The target, a metal-sulfur cluster assembly factor (possibly one domain of it): MGEEAKGEEAIRKAIMEALSSVKDPEFGVDIVNLGLIYGVDIDIATKKANIRITMTTPTCPFAGQILMDVQEKLEKIEELDEIHVELVWDPPWSADMMSEEAKTMLGAL

The starting nanobody: QVQLVESGGALVQPGGSLRLSCAASGFTHYGSLTRWYRQAPGKEREWVAGMISHLGVTSYEDSVKGRFTISRDDARNTVYLQMNSLKPEDTAVYYCNVRARHSYWGQGTQVTVSS

The two are predicted to dock like this:
């Protein structure tokens, strides 16, 4: 009997959907549209994912809340056994990394 | 299988301190979000604190901020809750929890703060 498993693409989609549900409390924009996700690496064989995330500033007072929310939501993905969230600072985040939708929303403010 | 064992609960006087332990087997706390909850008699279980071990990121419920501290010992695969300046309203059974999808819990450890 063949094994039923989601492909890497399906798992990546589930990860990005979960990340899109996490909002930065200061900006009111989800962290994907804000450009905070620098990378998603999936190892299907070991069912592990590594997520590289940054913050808008090293002194962000909401970093802990955001990282906790990310970890909690990603842990619900059944196809993965381990979720490793990595906080990275290179390159530094800039407003140019936001989606066009996010730039429009924040520019109108 | 994931197994969690809480320990360290005791009877203490107000203003006292305790350190609770959450020892894990079947997984490592490293890379996981470990949560502490408590449940007083007749009340619902409430979240107290959480830690993402490898990042050292912690979060606390407002009523315990500045009094409670989460820490870890990776060699012993254990997460701790240091409780200082204890108050009678901290009286509860304390539980640790990991892997929200699977809802793994320990058996709990009783903390009683009474003069």
């Amino acid at each position: 009997m063949g094994e039923e498993a989601k492909g890497e693409e399906a798992i990546r989609k589930a990860i990005m959907e979960a990340l899109s549900s996490v909002k930065d409390p200061e900006f009111g924009v989800d962290i994907v549209n804000l450009g905070l996700i620098y990378g998603v690496d999936i190892d299907i064989a070991t069912k592990k994912a590594n997520i590289r995330i940054t913050m808008t500033t090293p002194t962000c007072p909401f970093a802990g809340q955001i990282l906790m929310d990310v970890q909690e939501k990603l842990e619900k993905i059944e196809e993965l056994d381990e979720i490793h969230v990595e906080l990275v600072w290179d390159p530094p985040w800039s407003a140019d990394m936001m989606s066009e939708e996010a730039k429009t929303m924040l520019g109108a403010l | 299988q994931v197994q969690l064992v809480e320990s360290g609960g005791a009877l203490v006087q107000p203003g006292g301190s305790l350190r609770l332990s959450c020892a894990a087997s079947g997984f490592t706390h490293y890379g996981s979000l470990t949560r502490w909850y408590r449940q007083a008699p007749g009340k619902e279980r409430e979240w107290v604190a959480g830690m993402i071990s490898h990042l050292g990121v912690t979060s606390y419920e407002d009523s315990v901020k500045g009094r409670f501290t989460i820490s870890r010992d990776d060699a012993r695969n254990t997460v701790y809750l240091q409780m200082n300046s204890l108050k009678p309203e901290d009286t509860a059974v304390y539980y640790c929890n990991v892997r929200a999808r699977h809802s793994y819990w320990g058996q709990g450890t009783q903390v009683t703060v009474s003069s």

The site spans a target helix carrying Leu67, Met68, Gln71, Glu72 and Glu75, the following loop, and a strand containing His84 and Val85. Numbering runs sequentially along each chain, without an antibody scheme. All structures and binding outcomes here are computational predictions, not measurements. Each round mutates the parent, the best design so far.

## Round 1: S32P, L33I, R35G, I52Y

What happens when the helix contacts change? The binder's Leu33 and Ile52 lie against target Met68 and Gln71, Arg35 pairs with Glu75, and Ser32 has no steady partner. The calculation strongly disfavors the set and finds no reliable binding mode. Losing the salt bridge may contribute.

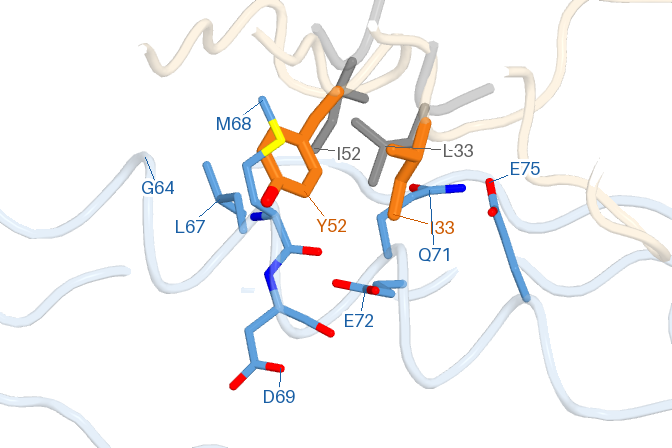
I52Y and L33I overlaid on the parent's pose near target Met68 and Gln71, with old side chains gray, new ones orange and target residues blue. Each close-up shows one of several predicted models, with close polar atoms joined by dashes; a bond that most other predictions lack is treated as absent in the text.

## Round 2: H29R, S32P, H54Y, R99L

Does tyrosine suit the target's strand? Binder His54 contacts target His84 and hydrogen-bonds to Val85's backbone, Arg99 grazes Glu75, and His29 and Ser32 lack partners.

The set is predicted to stabilize the complex and becomes the parent. Tyr54 keeps the strand contacts and adds a hydrogen bond to Gln71, plausibly through its longer reach. Pro32 meets Gln71 and Leu99 meets Glu72, although Arg35 loses Glu75. No single mutation can take the credit.

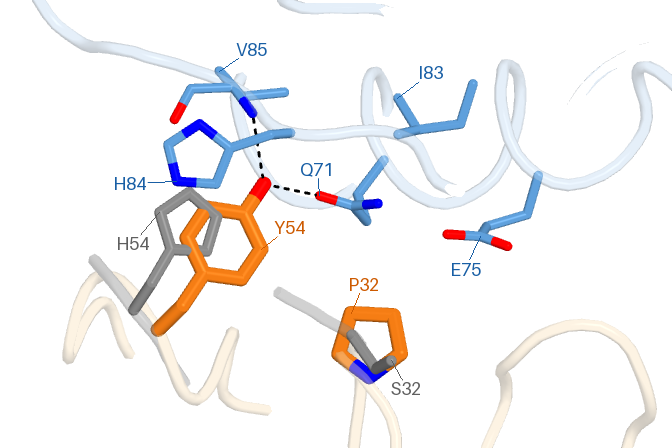
H54Y and S32P beside target Gln71, His84 and Val85.

## Round 3: G50A, M51V, Y54I, S59L

Would more aliphatic side chains suit CDR2? Binder Gly50, Met51 and Ser59 border target Met68, while Tyr54 links helix and strand. The calculation heavily disfavors the variant and gives no dependable pose. Isoleucine cannot supply tyrosine's side-chain hydrogen bond, one possible cause.

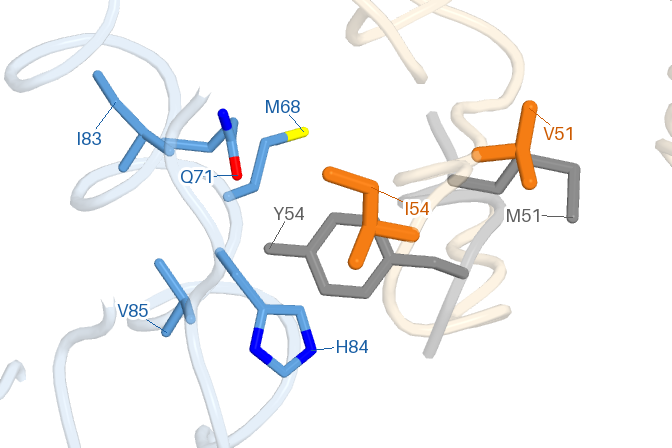
Y54I and M51V near target Met68, Gln71 and His84.

## Round 4: Y54M, V57I, L99Y, R101H

How do CDR2 and CDR3 respond to changing together? Besides Tyr54, this replaces binder Val57 (against target Gly64 and Leu67), Leu99 (against Glu72) and Arg101 (paired with Asp81). Predicted stability falls sharply, and the placement is uncertain. Histidine, shorter and mostly neutral, probably cannot replace arginine's salt bridge.

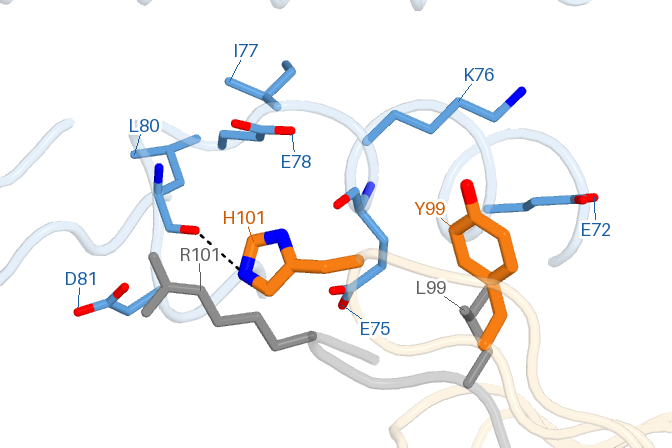
R101H and L99Y near target Glu72, Glu75 and Asp81.

## Round 5: I52Q, Y54T, S59F, A100T

Can polar residues take over positions 52 and 54? Binder Ile52 covers target Leu67 and Met68, Tyr54 reaches the strand, Ser59 touches Met68 and Ala100 skims Glu75. The calculation strongly disfavors this and cannot place the nanobody convincingly. Glutamine may be a poor cover for that greasy patch.

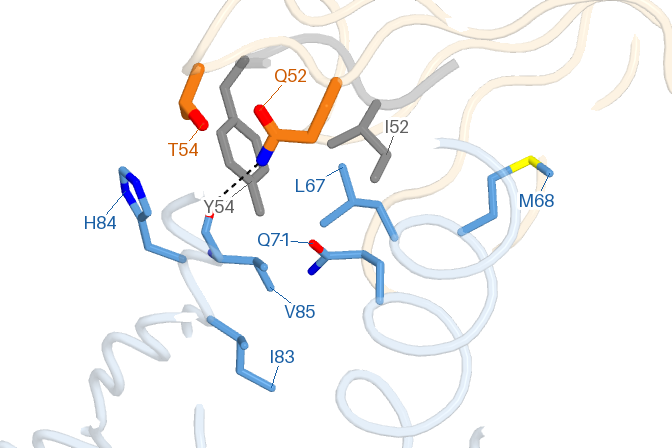
Y54T and I52Q near target Leu67, Met68 and Gln71.

## Round 6: I52F, Y54F, V57N, A100R

What does Tyr54's hydroxyl contribute? It goes here, along with the binder's Ile52 and Val57, both on target Leu67, and peripheral Ala100.

The set is predicted to destabilize the complex. Phe52 keeps its neighbors, but Phe54 loses its hydrogen bonds to Gln71 and Val85, and Asn57 has no steady contact. Either loss could matter.

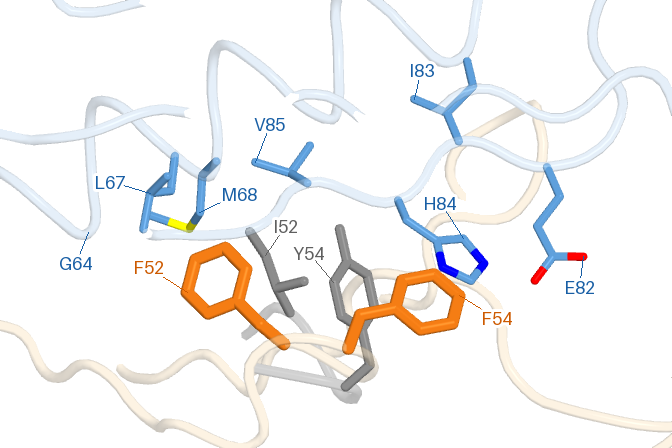
Y54F and I52F near target Leu67, Met68 and His84.

## Round 7: G31I

Does a CDR1 position with no steady target contact matter? Replacing the binder's Gly31 alone is favored by the calculation, giving a new parent.

Ile31 makes no steady contact either, but its neighbors gain some: Tyr30 settles against target Glu82 and His84, and Arg29 hydrogen-bonds to Asp81's backbone. Swapping flexible glycine for a branched residue probably steadies the loop in a useful shape.

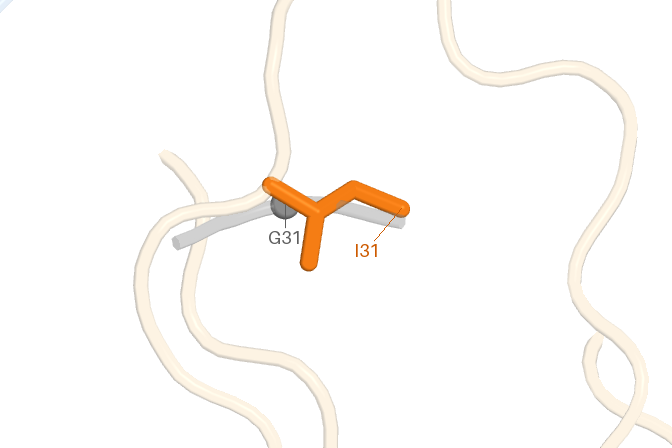
G31I, with no target residue close enough to draw.

## Round 8: Y30F, L55F, A100T

Can phenylalanine serve along the strand? Binder Tyr30 hydrogen-bonds to target Ile83's backbone, Leu55 touches Val85, and Ala100 sits near Glu75.

The predicted destabilization is large. Phe30 retains its packing but loses the hydrogen bond. Phe55 extends to Glu86, and unchanged Tyr54 loses both its Gln71 and Val85 bonds, perhaps nudged by its bulkier neighbor.

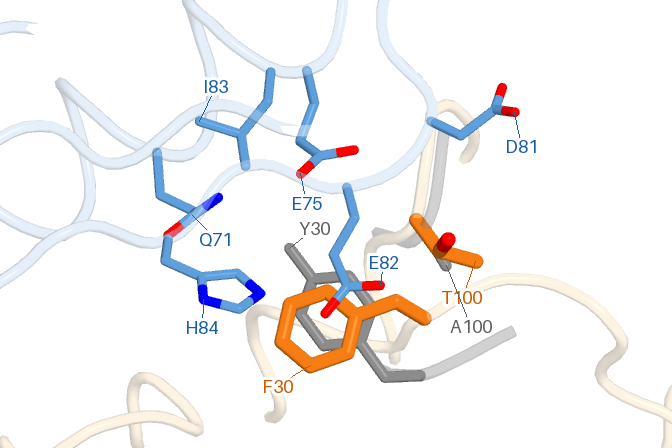
Y30F and A100T near target Glu75, Ile83 and His84.

## Round 9: Y30N, Y54F, L55I

What if both of these tyrosines change? The binder's Tyr30, Tyr54 and Leu55 line the target strand from Glu82 to Val85. The calculation disfavors the variant. Asn30 and Ile55 make only glancing contact and Phe54 retains just His84, suggesting that this edge needs both reach and hydrogen bonding.

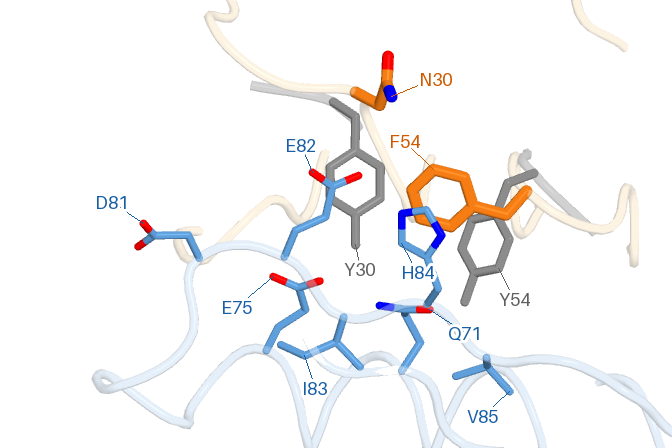
Y54F and Y30N near target Gln71, Glu82 and His84.

## Round 10: R29H, G50T, M51F, Y54I

Is there room for bulk near target Met68? Binder Gly50 and Met51 brush it, Arg29 now pairs with Glu75, and Tyr54 bonds to Gln71. The set is strongly disfavored by the calculation and yields no trustworthy pose. Crowding and lost polar contacts are both plausible causes.

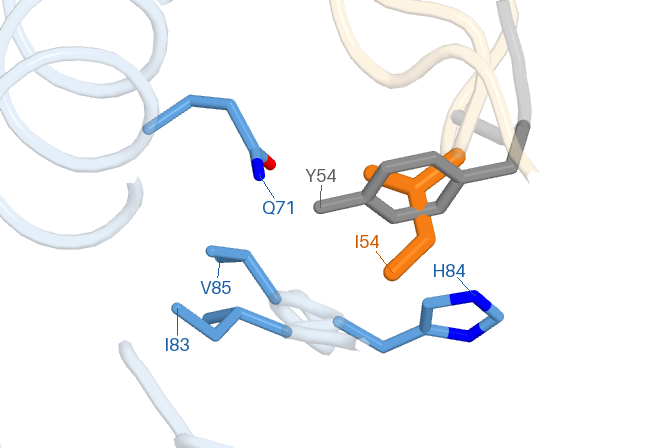
Y54I overlaid on the parent's pose near target Gln71, His84 and Val85.

## Round 11: R29H, R35K, G50S, S59I

What if Tyr54 stays while other positions change? Binder Arg29 and Arg35 pair with target Glu75 and Glu72 respectively, and Gly50 and Ser59 flank Met68.

The complex is predicted to be less stable. Lys35 preserves its salt bridge, and Ser50 and Ile59 add helix contact. However, His29 gives up Glu75, Leu55 leaves Val85, and Arg101 loses Leu80's backbone, which may outweigh those gains.

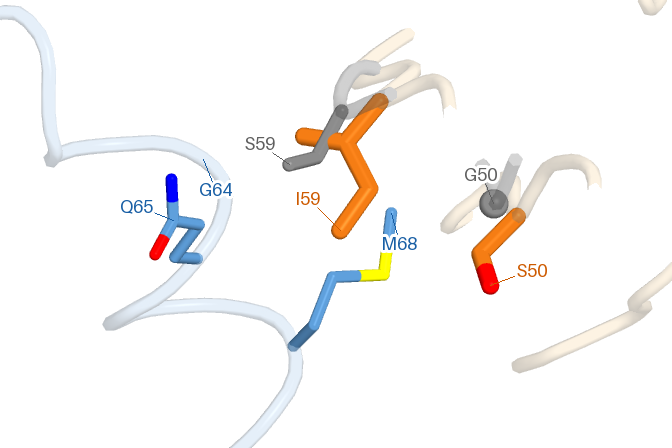
S59I and G50S beside target Gly64, Gln65 and Met68.

## Round 12: R29K, G50V, Y54I, T58Y

Can an aromatic ring move along CDR2? Binder Tyr54 bridges helix and strand, Thr58 and Gly50 graze target Met68, and Arg29 pairs with Glu75. The calculation disfavors this by a wide margin, leaving the pose unresolved. A ring at 58 is probably too distant to do Tyr54's job.

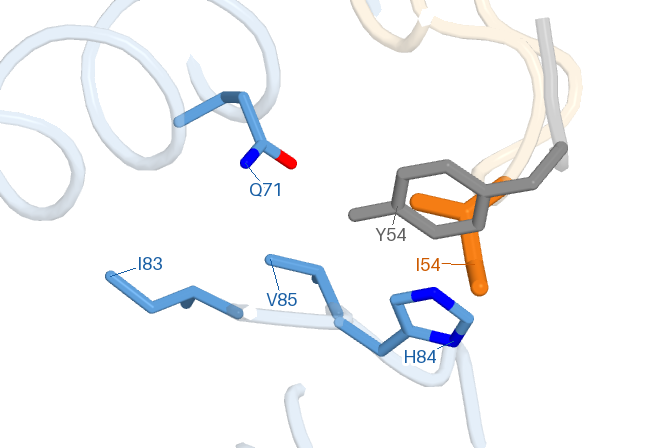
Y54I overlaid on the parent's pose beside target Gln71 and Val85.

## Round 13: P32H, G50L, S59D

Would histidine suit the helix's polar face? Binder Pro32 rests on target Gln71 and Glu75, with Gly50 and Ser59 by Met68.

The set is predicted to destabilize the complex greatly. His32 hydrogen-bonds to Glu75, Glu82 and His84, and Leu50 contacts Met68, but Tyr30 loses its strand packing and Asp59 scarcely reaches the helix. Histidine may be competing for Tyr30's space.

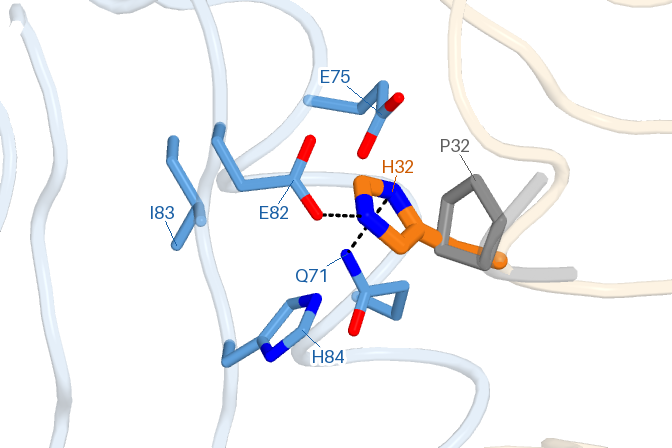
P32H among target Gln71, Glu75, Glu82 and His84.

## Round 14: R35N, Y54F, V57R

Can a positive charge move from position 35 to 57? Binder Arg35 pairs with target Glu72, Val57 touches Leu67, and Tyr54 bonds to Gln71. The calculation strongly disfavors the variant and finds no credible placement. Trading a salt bridge for a charge beside leucine is probably costly.

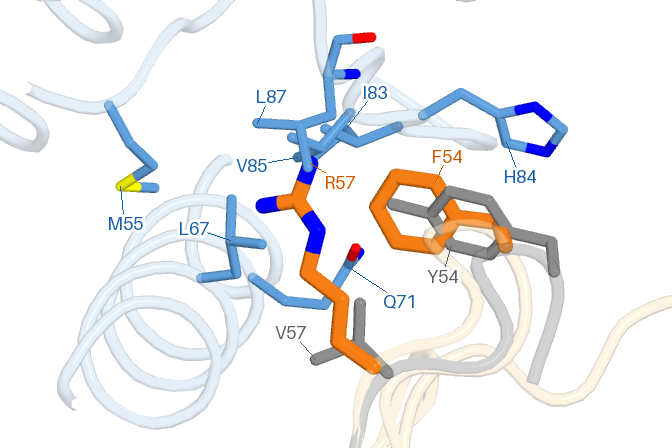
V57R and Y54F overlaid on the parent's pose near target Leu67 and Gln71.

## Round 15: A100K, R101K, S103D

How does CDR3 respond to rearranged charges? Binder Arg101 pairs with target Asp81 and bonds to the backbones of Glu78 and Leu80. Ala100 skims Glu75, and Ser103 has no steady partner.

The set is predicted to stabilize the complex and is carried forward. Lys101 keeps the backbone bonds without the salt bridge, while Lys100 and Asp103 add little direct contact. Tyr30 gains hydrogen bonds to Gln71 and Glu75, so the benefit may be indirect.

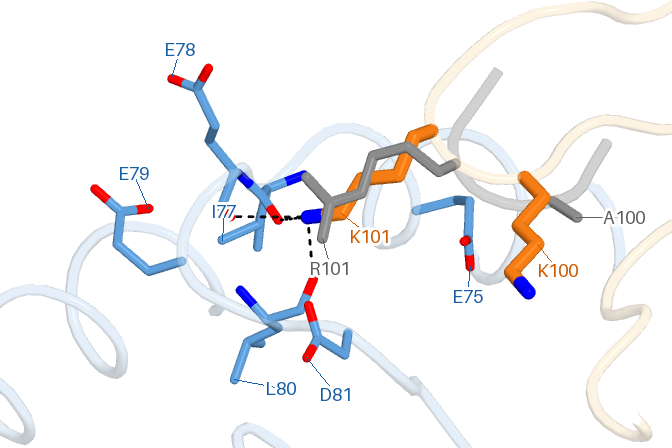
R101K and A100K near target Glu75, Glu78 and Asp81.

## Round 16: Y30R, G50F, I52V, K101R

Do arginines suit this acidic surface? Binder Tyr30 spans helix and strand, Lys101 holds the target loop, and Ile52 and Gly50 adjoin Met68.

Predicted stability drops steeply. Salt bridges to Asp81 and Glu75 appear and Phe50 contacts the helix, but Arg30 only grazes the strand and Val52 loses Leu67 and Gln71. The added charge pairs apparently cannot compensate.

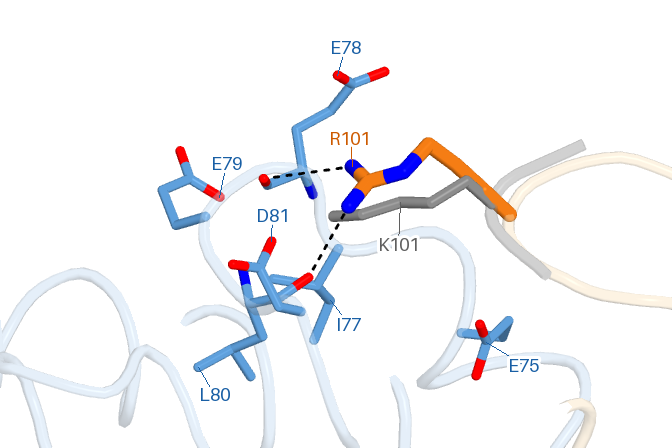
K101R near target Glu78, Leu80 and Asp81.

## What the target wants

The best design comes from round 15 and carries H29R, G31I, S32P, H54Y, R99L, A100K, R101K and S103D. The calculation strongly favors it over the start and predicts its interface with confidence.

Its sequence: QVQLVESGGALVQPGGSLRLSCAASGFTRYIPLTRWYRQAPGKEREWVAGMISYLGVTSYEDSVKGRFTISRDDARNTVYLQMNSLKPEDTAVYYCNVLKKHDYWGQGTQVTVSS

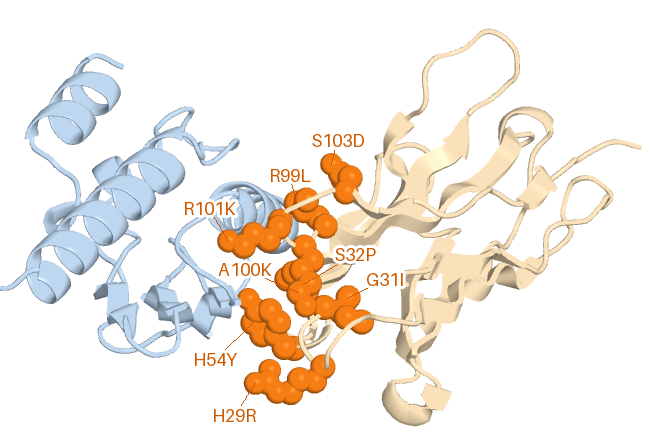
The final complex, target pale blue and binder pale orange, with mutated side chains as orange spheres.

The predictions favor tyrosines at binder positions 30 and 54, linking target Gln71 to the strand backbone at Ile83 and Val85. They favor aliphatic residues at 33, 52, 55 and 57 around Leu67 and Met68, with Pro32 and Leu99 against the helix. Positive side chains suit position 35, opposite Glu72, and 101, beside the loop's backbone. Isoleucine at 31, the only mutation tested alone, seems to help by shaping CDR1.

The calculations argue against replacing either tyrosine, enlarging Gly50 or Ser59, and putting polar residues at 52 or 57, although each was tried only in combination. New contacts tend not to pay when existing ones are lost along the way.